The target is the GTPase Der C-terminal KH-domain-like domain-containing protein from Bacteroidota.

Target sequence: MKAVTGEVPTSELNTVILKAIESYHPPVVRGHPVKIKFVTQLPTATPSFAFFCNFPDDIKTPYRNYLENQLRSKFPLSGVPVRIYFRQK

Starting nanobody, numbered sequentially along the chain: QVQLVESGGGVVQPGRSLRLSCAASGSISSIYIMGWYRQAPGKQRELVASIIIDFSIINYADSVKGRFTISRDNSKNTMYLQMNSLKPEDTAVYYCYASRSPDAARVNDEKYNYWGQGTQVTVSS

The two are predicted to dock like this:
């Protein structure tokens, strides 16, 4: 059975993304820290990534772009649409 | 414990339609993904269609786009696969699938995944 196109190993994904977050933390919004706890790739045809965090609505477009750029710089996603989702955990 | 029971398979002529059903029971409140896989003789099991519930994402394999439609009836805990314009290449055992994990890397991990018994679909003239 073929995996979804663009599948990235979960351990490598989290290592890369958590280091990126350590280098540049999400901005504080509404007086509380925003923490991204882990990321996983969803089993979809279009590469889709779910970030699990305490305050998903506080992750604004500039930081979303930062996370997407980190994904694209570390994994073979050039020229491929990528979708990013945030869910409270 | 989750139980998945498929129905609706059969033998049909090319161009005809079938509708598969998958009834889910047991501890279903923590299921993230439901979907359909199929396996033809001598081939690996492949994804046909899936629903990622919490994100309302529906996926189709390229080979079935425009012909197959996946849907759910939440009131009956039942998932459906409407298969139109069937081709001989669609001949396979079709499996209902559910997962407690949204993680693509865990598709084959028995701890998180549940499979139905399979239902045969045969498209032959």
């Amino acid at each position: 059975m073929k995996a979804v196109t663009g599948e990235v190993p979960t351990s490598e994904l989290n290592t890369v993304i958590l280091k990126a977050i350590e280098s540049y933390h999400p901005p504080v919004v509404r007086g509380h820290p925003v923490k991204i706890k882990f990321v996983t790739q969803l089993p979809t045809a279009t590469p889709s990534f779910a970030f699990f965090c305490n305050f998903p609505d506080d992750i604004k477009t500039p930081y979303r772009n930062y996370l997407e750029n980190q994904l694209r710089s570390k994994f073979p996603l050039s020229g491929v649409p990528v979708r990013i989702y945030f869910r409270q955990k | 414990q989750v139980q998945l029971v498929e129905s609706g398979g059969g033998v049909v002529q090319p161009g005809r339609s079938l509708r598969l059903s998958c009834a889910a029971s047991g501890s279903i409140s923590s299921i993230y993904i439901m979907g359909w896989y199929r396996q033809a003789p001598g081939k690996q099991r492949e994804l046909v269609a899936s629903i990622i519930i919490d994100f309302s994402i529906i996926n189709y394999a390229d080979s079935v786009k425009g012909r197959f439609t996946i849907s759910r009836d939440n009131s009956k805990n039942t998932m459906y696969l409407q298969m139109n314009s069937l081709k001989p290449e669609d001949t396979a055992v079709y499996y209902c699938y559910a997962s407690r994990s949204p993680d693509a890397a865990r598709v084959n991990d028995e701890k998180y995944n549940y499979w139905g018994q399979g239902t045969q679909v045969t498209v032959s003239s």

All structures and binding effects described here are computed, not measured.

## Step 1: Arginine at 104

The starting nanobody serves as the first template, the best design so far, and A104→R in its CDR3 leaves predicted binding essentially unchanged. A methyl group becomes a long, positively charged side chain, but neither version docks reliably enough for contacts to be assigned. The mutation is not kept.

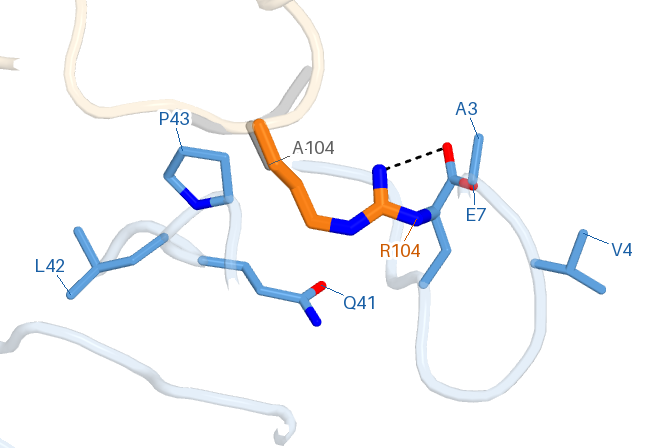
A104→R near target residues E7, Q41, L42 and P43, with the old side chain in gray, the new one in orange and the target in blue. Here and below, any dashes link polar atoms that lie close in one sampled model; the discussion ignores those that don't recur across predictions.

## Step 2: Positions 54, 55 and 104

With D54→Y/F55→Q/A104→R, predicted binding is reduced. CDR2 loses a negative charge and gains a ring at 54, while a polar amide replaces the ring at 55. Since A104→R alone is neutral, the CDR2 pair probably carries the cost, although no dependable contacts show how.

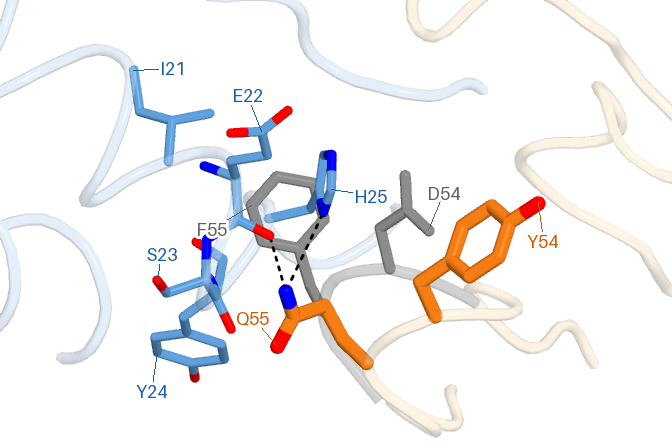
F55→Q and D54→Y near target residues I21 to H25, with the old binder laid onto the new pose.

## Step 3: Lysine at 105

The A105→K variant is predicted to bind more weakly. Lysine adds length, flexibility and positive charge to CDR3. The binder's placement remains uncertain, so the loss cannot be traced to any one of these properties.

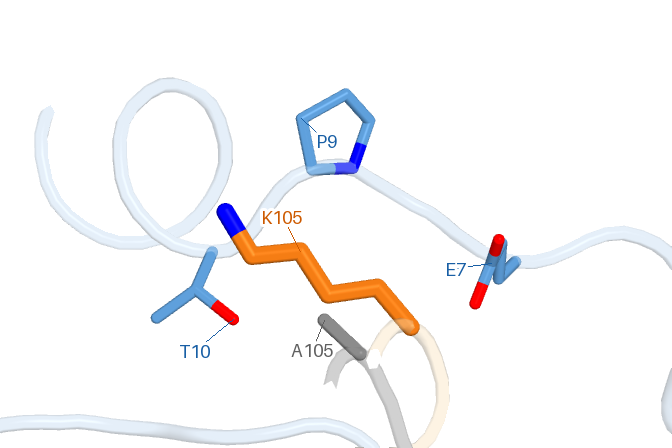
A105→K beside target residues E7, P9 and T10.

## Step 4: Proline at 105

A105→P also gives lower predicted affinity. Proline restricts the backbone and removes its amide hydrogen, a very different change from lysine. Both results may reflect a preference for a small, unconstrained residue here, but there is no settled interface to confirm it.

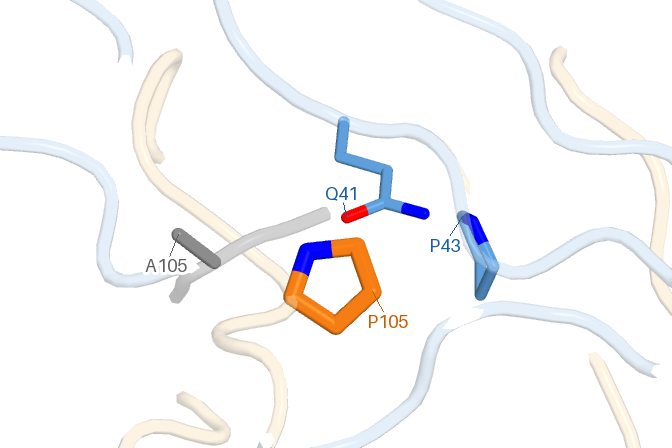
A105→P near target residues Q41 and P43, with the old binder superimposed on the new pose.

## Step 5: Positions 59, 102 and 104

Predicted binding is reduced by N59→A/P102→K/A104→S. CDR2 gives up an amide capable of hydrogen bonding, and CDR3 gains a charge and a hydroxyl. The three effects cannot be separated, and the modelled complex is still ill defined.

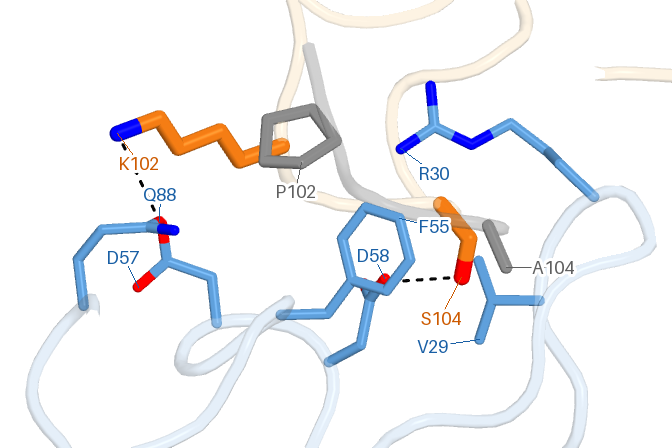
A104→S and P102→K near target residues V29, R30, D57 and D58, with the old binder laid onto the new pose.

## Step 6: Glutamine at 52

I52→Q lowers predicted affinity. A branched hydrocarbon in CDR2 becomes a flexible amide, which is costly to bury without hydrogen-bond partners. The position may prefer a nonpolar residue, though no trustworthy contacts support that inference at this step.

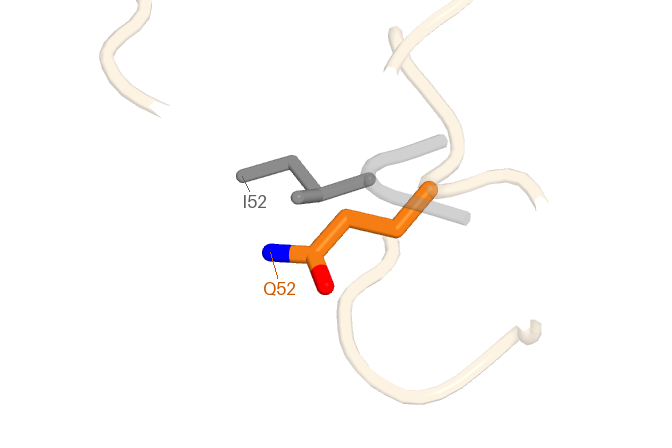
I52→Q, with the old binder laid onto the new pose and no target residue close enough to be drawn.

## Step 7: Tyrosine at 59

The nanobody carrying N59→Y is predicted to bind more weakly. Tyrosine can still form hydrogen bonds, but its polar group lies at the far end of a bulky ring, much farther from the CDR2 backbone. The docking is too uncertain to show whether size or geometry matters.

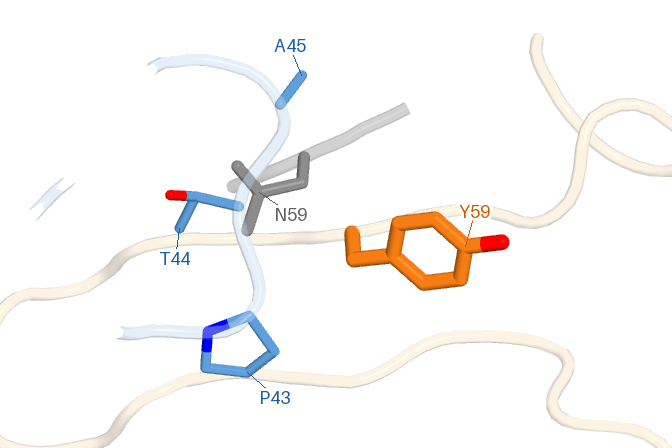
N59→Y beside target residues P43, T44 and A45.

## Step 8: A mutation in each loop

For Y32→I/I52→L/D103→Y, predicted affinity is lower. CDR1 loses a ring, the branch point of residue 52 in CDR2 moves outward, and CDR3 exchanges an acid for an aromatic residue. No firm contacts explain the result or single out one mutation.

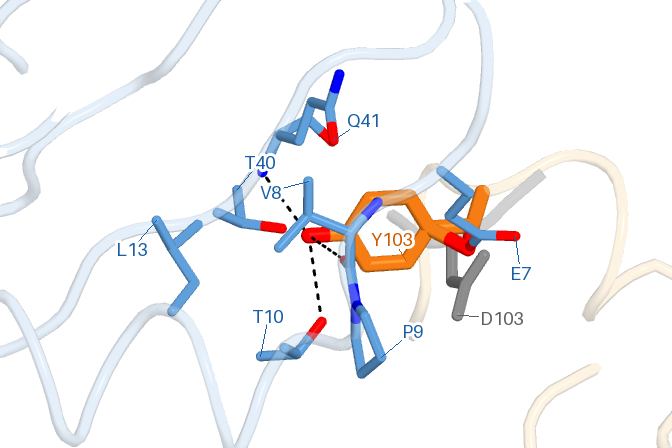
D103→Y near target residues E7, T10, T40 and Q41, with the old binder superimposed on the new pose.

## Step 9: Proline at 33

I33→P reduces predicted binding. Isoleucine suits an extended backbone, whereas proline can disturb the hydrogen bonding of a strand. A distortion at the end of CDR1 is therefore plausible, but neither design has a clear binding mode in which to check this.

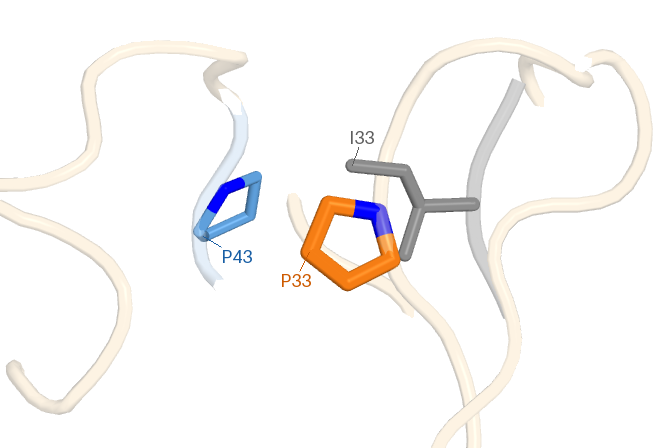
I33→P next to target residue P43.

## Step 10: Leucine at 103

Predicted affinity is lower with D103→L. Leucine roughly preserves the branched shape of aspartate but lacks its charge and hydrogen-bond acceptors. Together with step 8, this suggests that the polar group is useful, although its partner cannot be identified from these models.

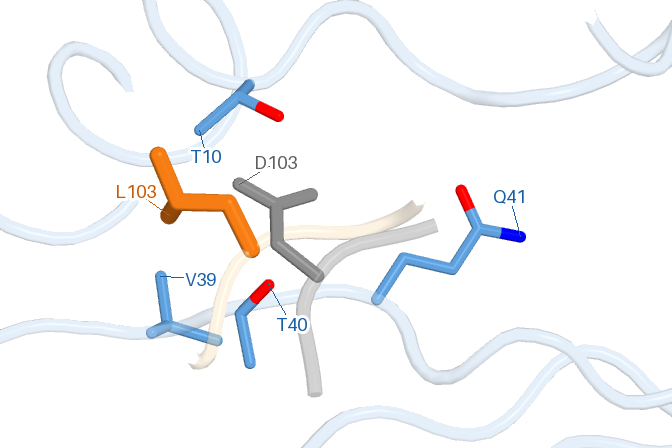
D103→L among target residues T10, V39, T40 and Q41.

## Step 11: Tyrosine at 57

I57→Y yields a binder predicted to bind more weakly. A compact aliphatic side chain in CDR2 becomes a longer, flat ring with a hydroxyl. Again the contacts are too uncertain to explain the loss, and the starting nanobody remains the template.

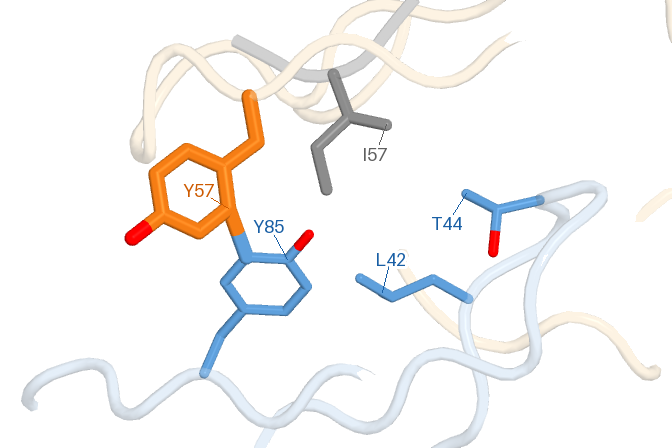
I57→Y near target residues L42, T44 and Y85.

## Step 12: Isoleucine at 102

With P102→I, predicted binding is improved. The nanobody now takes up a well-defined position, with I102 of CDR3 resting against target residues T40, L42 and F52.

The threonine methyl, leucine side chain and phenyl ring offer a largely nonpolar surface that suits a branched hydrocarbon. Removing proline may also let the loop adopt a better shape. Lysine removes the proline too, yet brings no gain amid the other mutations of step 5, which is consistent with a need for hydrophobic contact. The P102→I variant becomes the template.

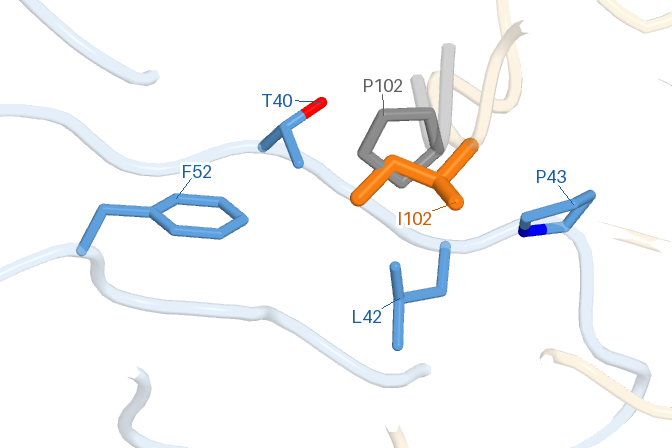
P102→I with target residues T40, L42, P43 and F52.

## Step 13: Phenylalanine at 57

I57→F lowers predicted affinity relative to the new template. Binder residue I57 lies against the ring of target Y85, and with phenylalanine in its place the complex is no longer reliably defined. Tyrosine is also unfavorable here in step 11, so the likely problem is the size or shape of the ring, with or without a hydroxyl. I57 stays.

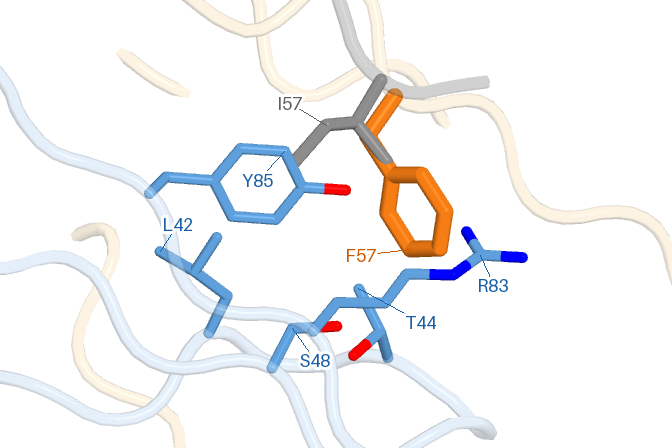
I57→F near target residues L42, T44, S48, R83 and Y85.

## Step 14: Valine at 50

The S50→V variant is predicted to bind much more tightly. Serine at this CDR2 position has no persistent contact with the target, whereas valine sits against target T44. Exchanging a small polar side chain for a slightly larger nonpolar one plausibly fills space beside this target loop.

The interface also changes elsewhere. Binder framework residues Y37, Q39 and Q44 gain contacts with target A3, M1 and V4, respectively. Meanwhile, binder I52 leaves target P43, binder A104 leaves target E7, and binder D103 loses its hydrogen bond to target T10. The large gain may thus reflect a broader reseating that engages the target's N-terminal segment. V50 joins I102 in the template.

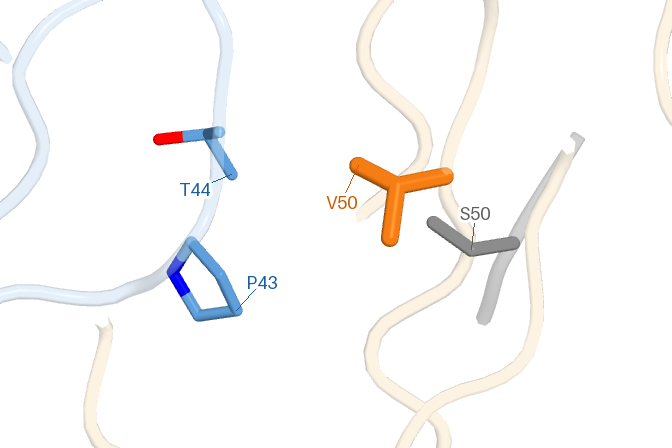
S50→V beside target residues P43 and T44.

## Step 15: Positions 33, 52 and 99

Predicted affinity is higher with I33→V/I52→V/S99→N. In CDR1, V33 keeps the contact that isoleucine makes with target P43. In CDR2, I52 is seated against target L42 and T44, while the shorter V52 only grazes P43 and T44. Neither serine nor asparagine at 99 in CDR3 engages the target consistently.

Farther along CDR3, the backbone of A105 gains a hydrogen bond to target E7. The mutated residues' own contacts do not explain the improvement, which may come from a small adjustment of the loops. None can be credited individually, and all three enter the template.

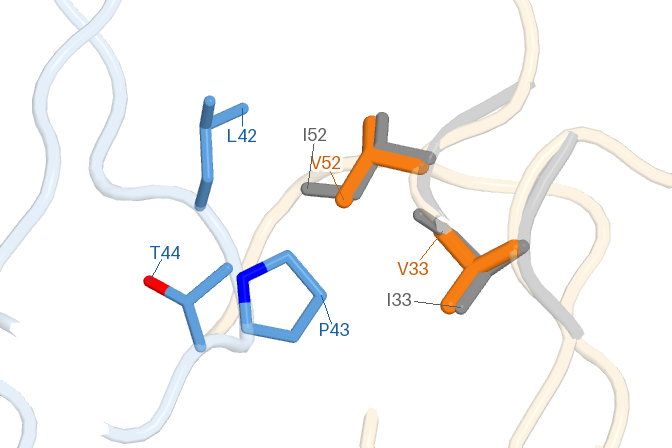
I52→V and I33→V with target residues L42, P43 and T44.

## Step 16: Tyrosine at 55

F55→Y reduces predicted binding. In the template, F55 of CDR2 nestles among target L42, A50, Y85 and R87. Tyrosine retains R87 and reaches target F52, but gives up L42, A50 and Y85. Elsewhere, binder I102 gains contact with target T40, and binder Q39 loses target M1.

The added hydroxyl appears to be poorly accommodated on this mostly nonpolar patch, displacing the ring from its usual partners. The template keeps F55.

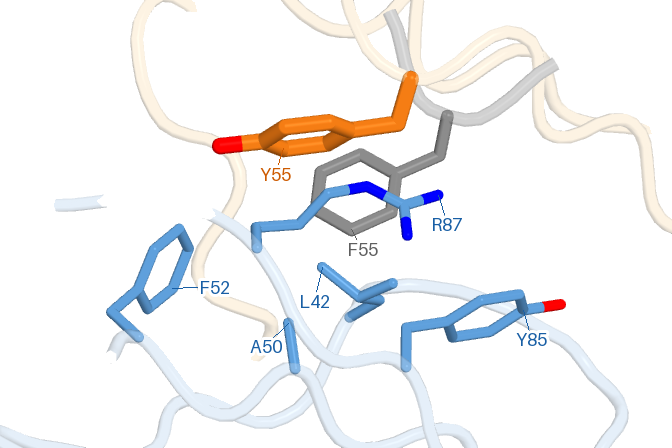
F55→Y among target residues L42, A50, F52, Y85 and R87.

## Step 17: Positions 33, 55 and 102

Predicted binding is greatly reduced by V33→S/F55→E/I102→G, and the variant has no dependable orientation on the target. All three mutations remove nonpolar contacts: V33 with target P43, F55 with the patch around target A50 and Y85, and I102 with target L42 and F52.

Serine is small and polar, glutamate is costly to strip of water, and glycine has no side chain to pack. Loss of hydrophobic contact is the likely cause, though each mutation's share is unknown. The template is retained.

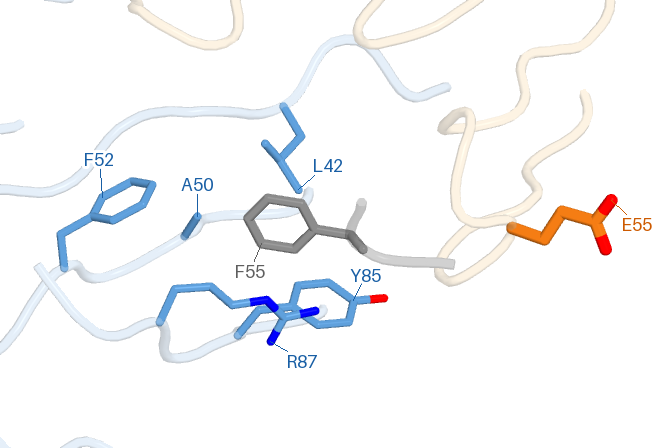
F55→E near target residues L42, A50, F52, Y85 and R87, with the variant laid onto the earlier design's pose.

## Step 18: Positions 55, 105 and 108

The F55→E/A105→D/N108→I variant is predicted to bind far more weakly, and it too cannot be placed with confidence. Glutamate again replaces the ring at 55, and any attraction to target R87 is evidently insufficient to rescue the variant. Binder A105 bonds through its backbone to target E7, so aspartate there could bring like charges together. Binder N108 lies against target K2 and hydrogen-bonds to the backbone of target A3, a bond that an isoleucine side chain cannot make. Any of these changes could contribute, and none is kept.

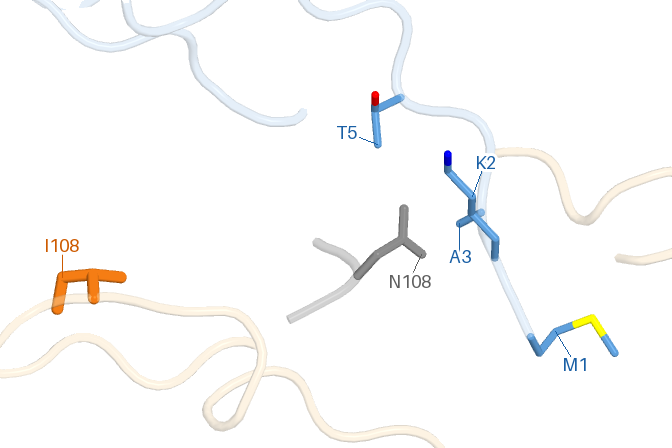
N108→I near target residues M1, K2, A3 and T5, with the variant laid onto the earlier design's pose.

## The final design

The best design is the template from step 15. It carries I33→V/S50→V/I52→V/S99→N/P102→I and is predicted to bind much more tightly than the starting nanobody.

Final sequence: QVQLVESGGGVVQPGRSLRLSCAASGSISSIYVMGWYRQAPGKQRELVAVIVIDFSIINYADSVKGRFTISRDNSKNTMYLQMNSLKPEDTAVYYCYANRSIDAARVNDEKYNYWGQGTQVTVSS

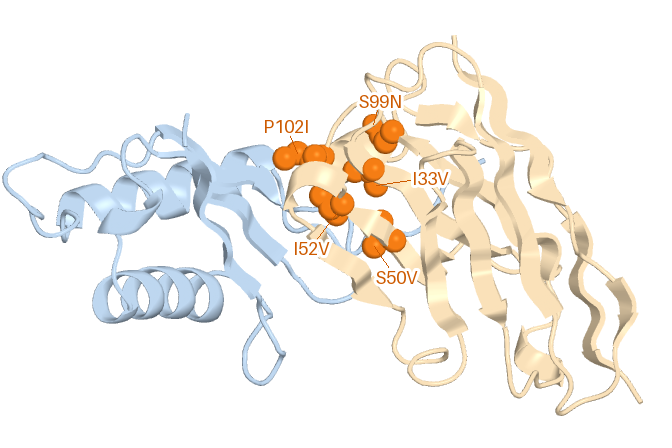
The whole final complex, with the target in pale blue, the binder in pale orange and the side chains that differ from the start as orange spheres.

## What the target wants from a binder

The predictions favor close nonpolar coverage of target L42 and the neighboring strand residues A50, F52 and Y85. The binder supplies this with phenylalanine at 55 and isoleucine at 57 and 102. Along the target loop from P43 to A45, compact aliphatic side chains fit the modelled surface: V33 meets P43, V50 meets T44, and framework L47 meets T44 and A45. The clearest single-mutation gains come from I102 and, above all, V50.

Modelled hydrogen bonds surround this core and argue for keeping short polar side chains at 59, 103 and 108. Binder N59 bonds to target A45 and T46, D103 to target T40, and N108 to the backbone of target A3. The binder's alanines at 104 and 105 use their backbones to bond to target Q41 and E7. The target's N-terminal segment, M1 to T5, is held by binder V107 and N108 together with framework Y37, Q39, Q44, R45 and W115, so the framework is part of the binding surface too.

The predictions disfavor aromatic rings at 57 and a hydroxyl on the ring at 55, and every combination placing an amide or acid at 55 also fares worse. On the starting nanobody, where the structural reasons are uncertain, they further disfavor proline at 33 or 105, lysine at 105, glutamine at 52, tyrosine at 59 and leucine at 103. Overall, they favor hydrophobic side chains of the proper size at the center of the interface, with the hydrogen-bonding groups around them left intact.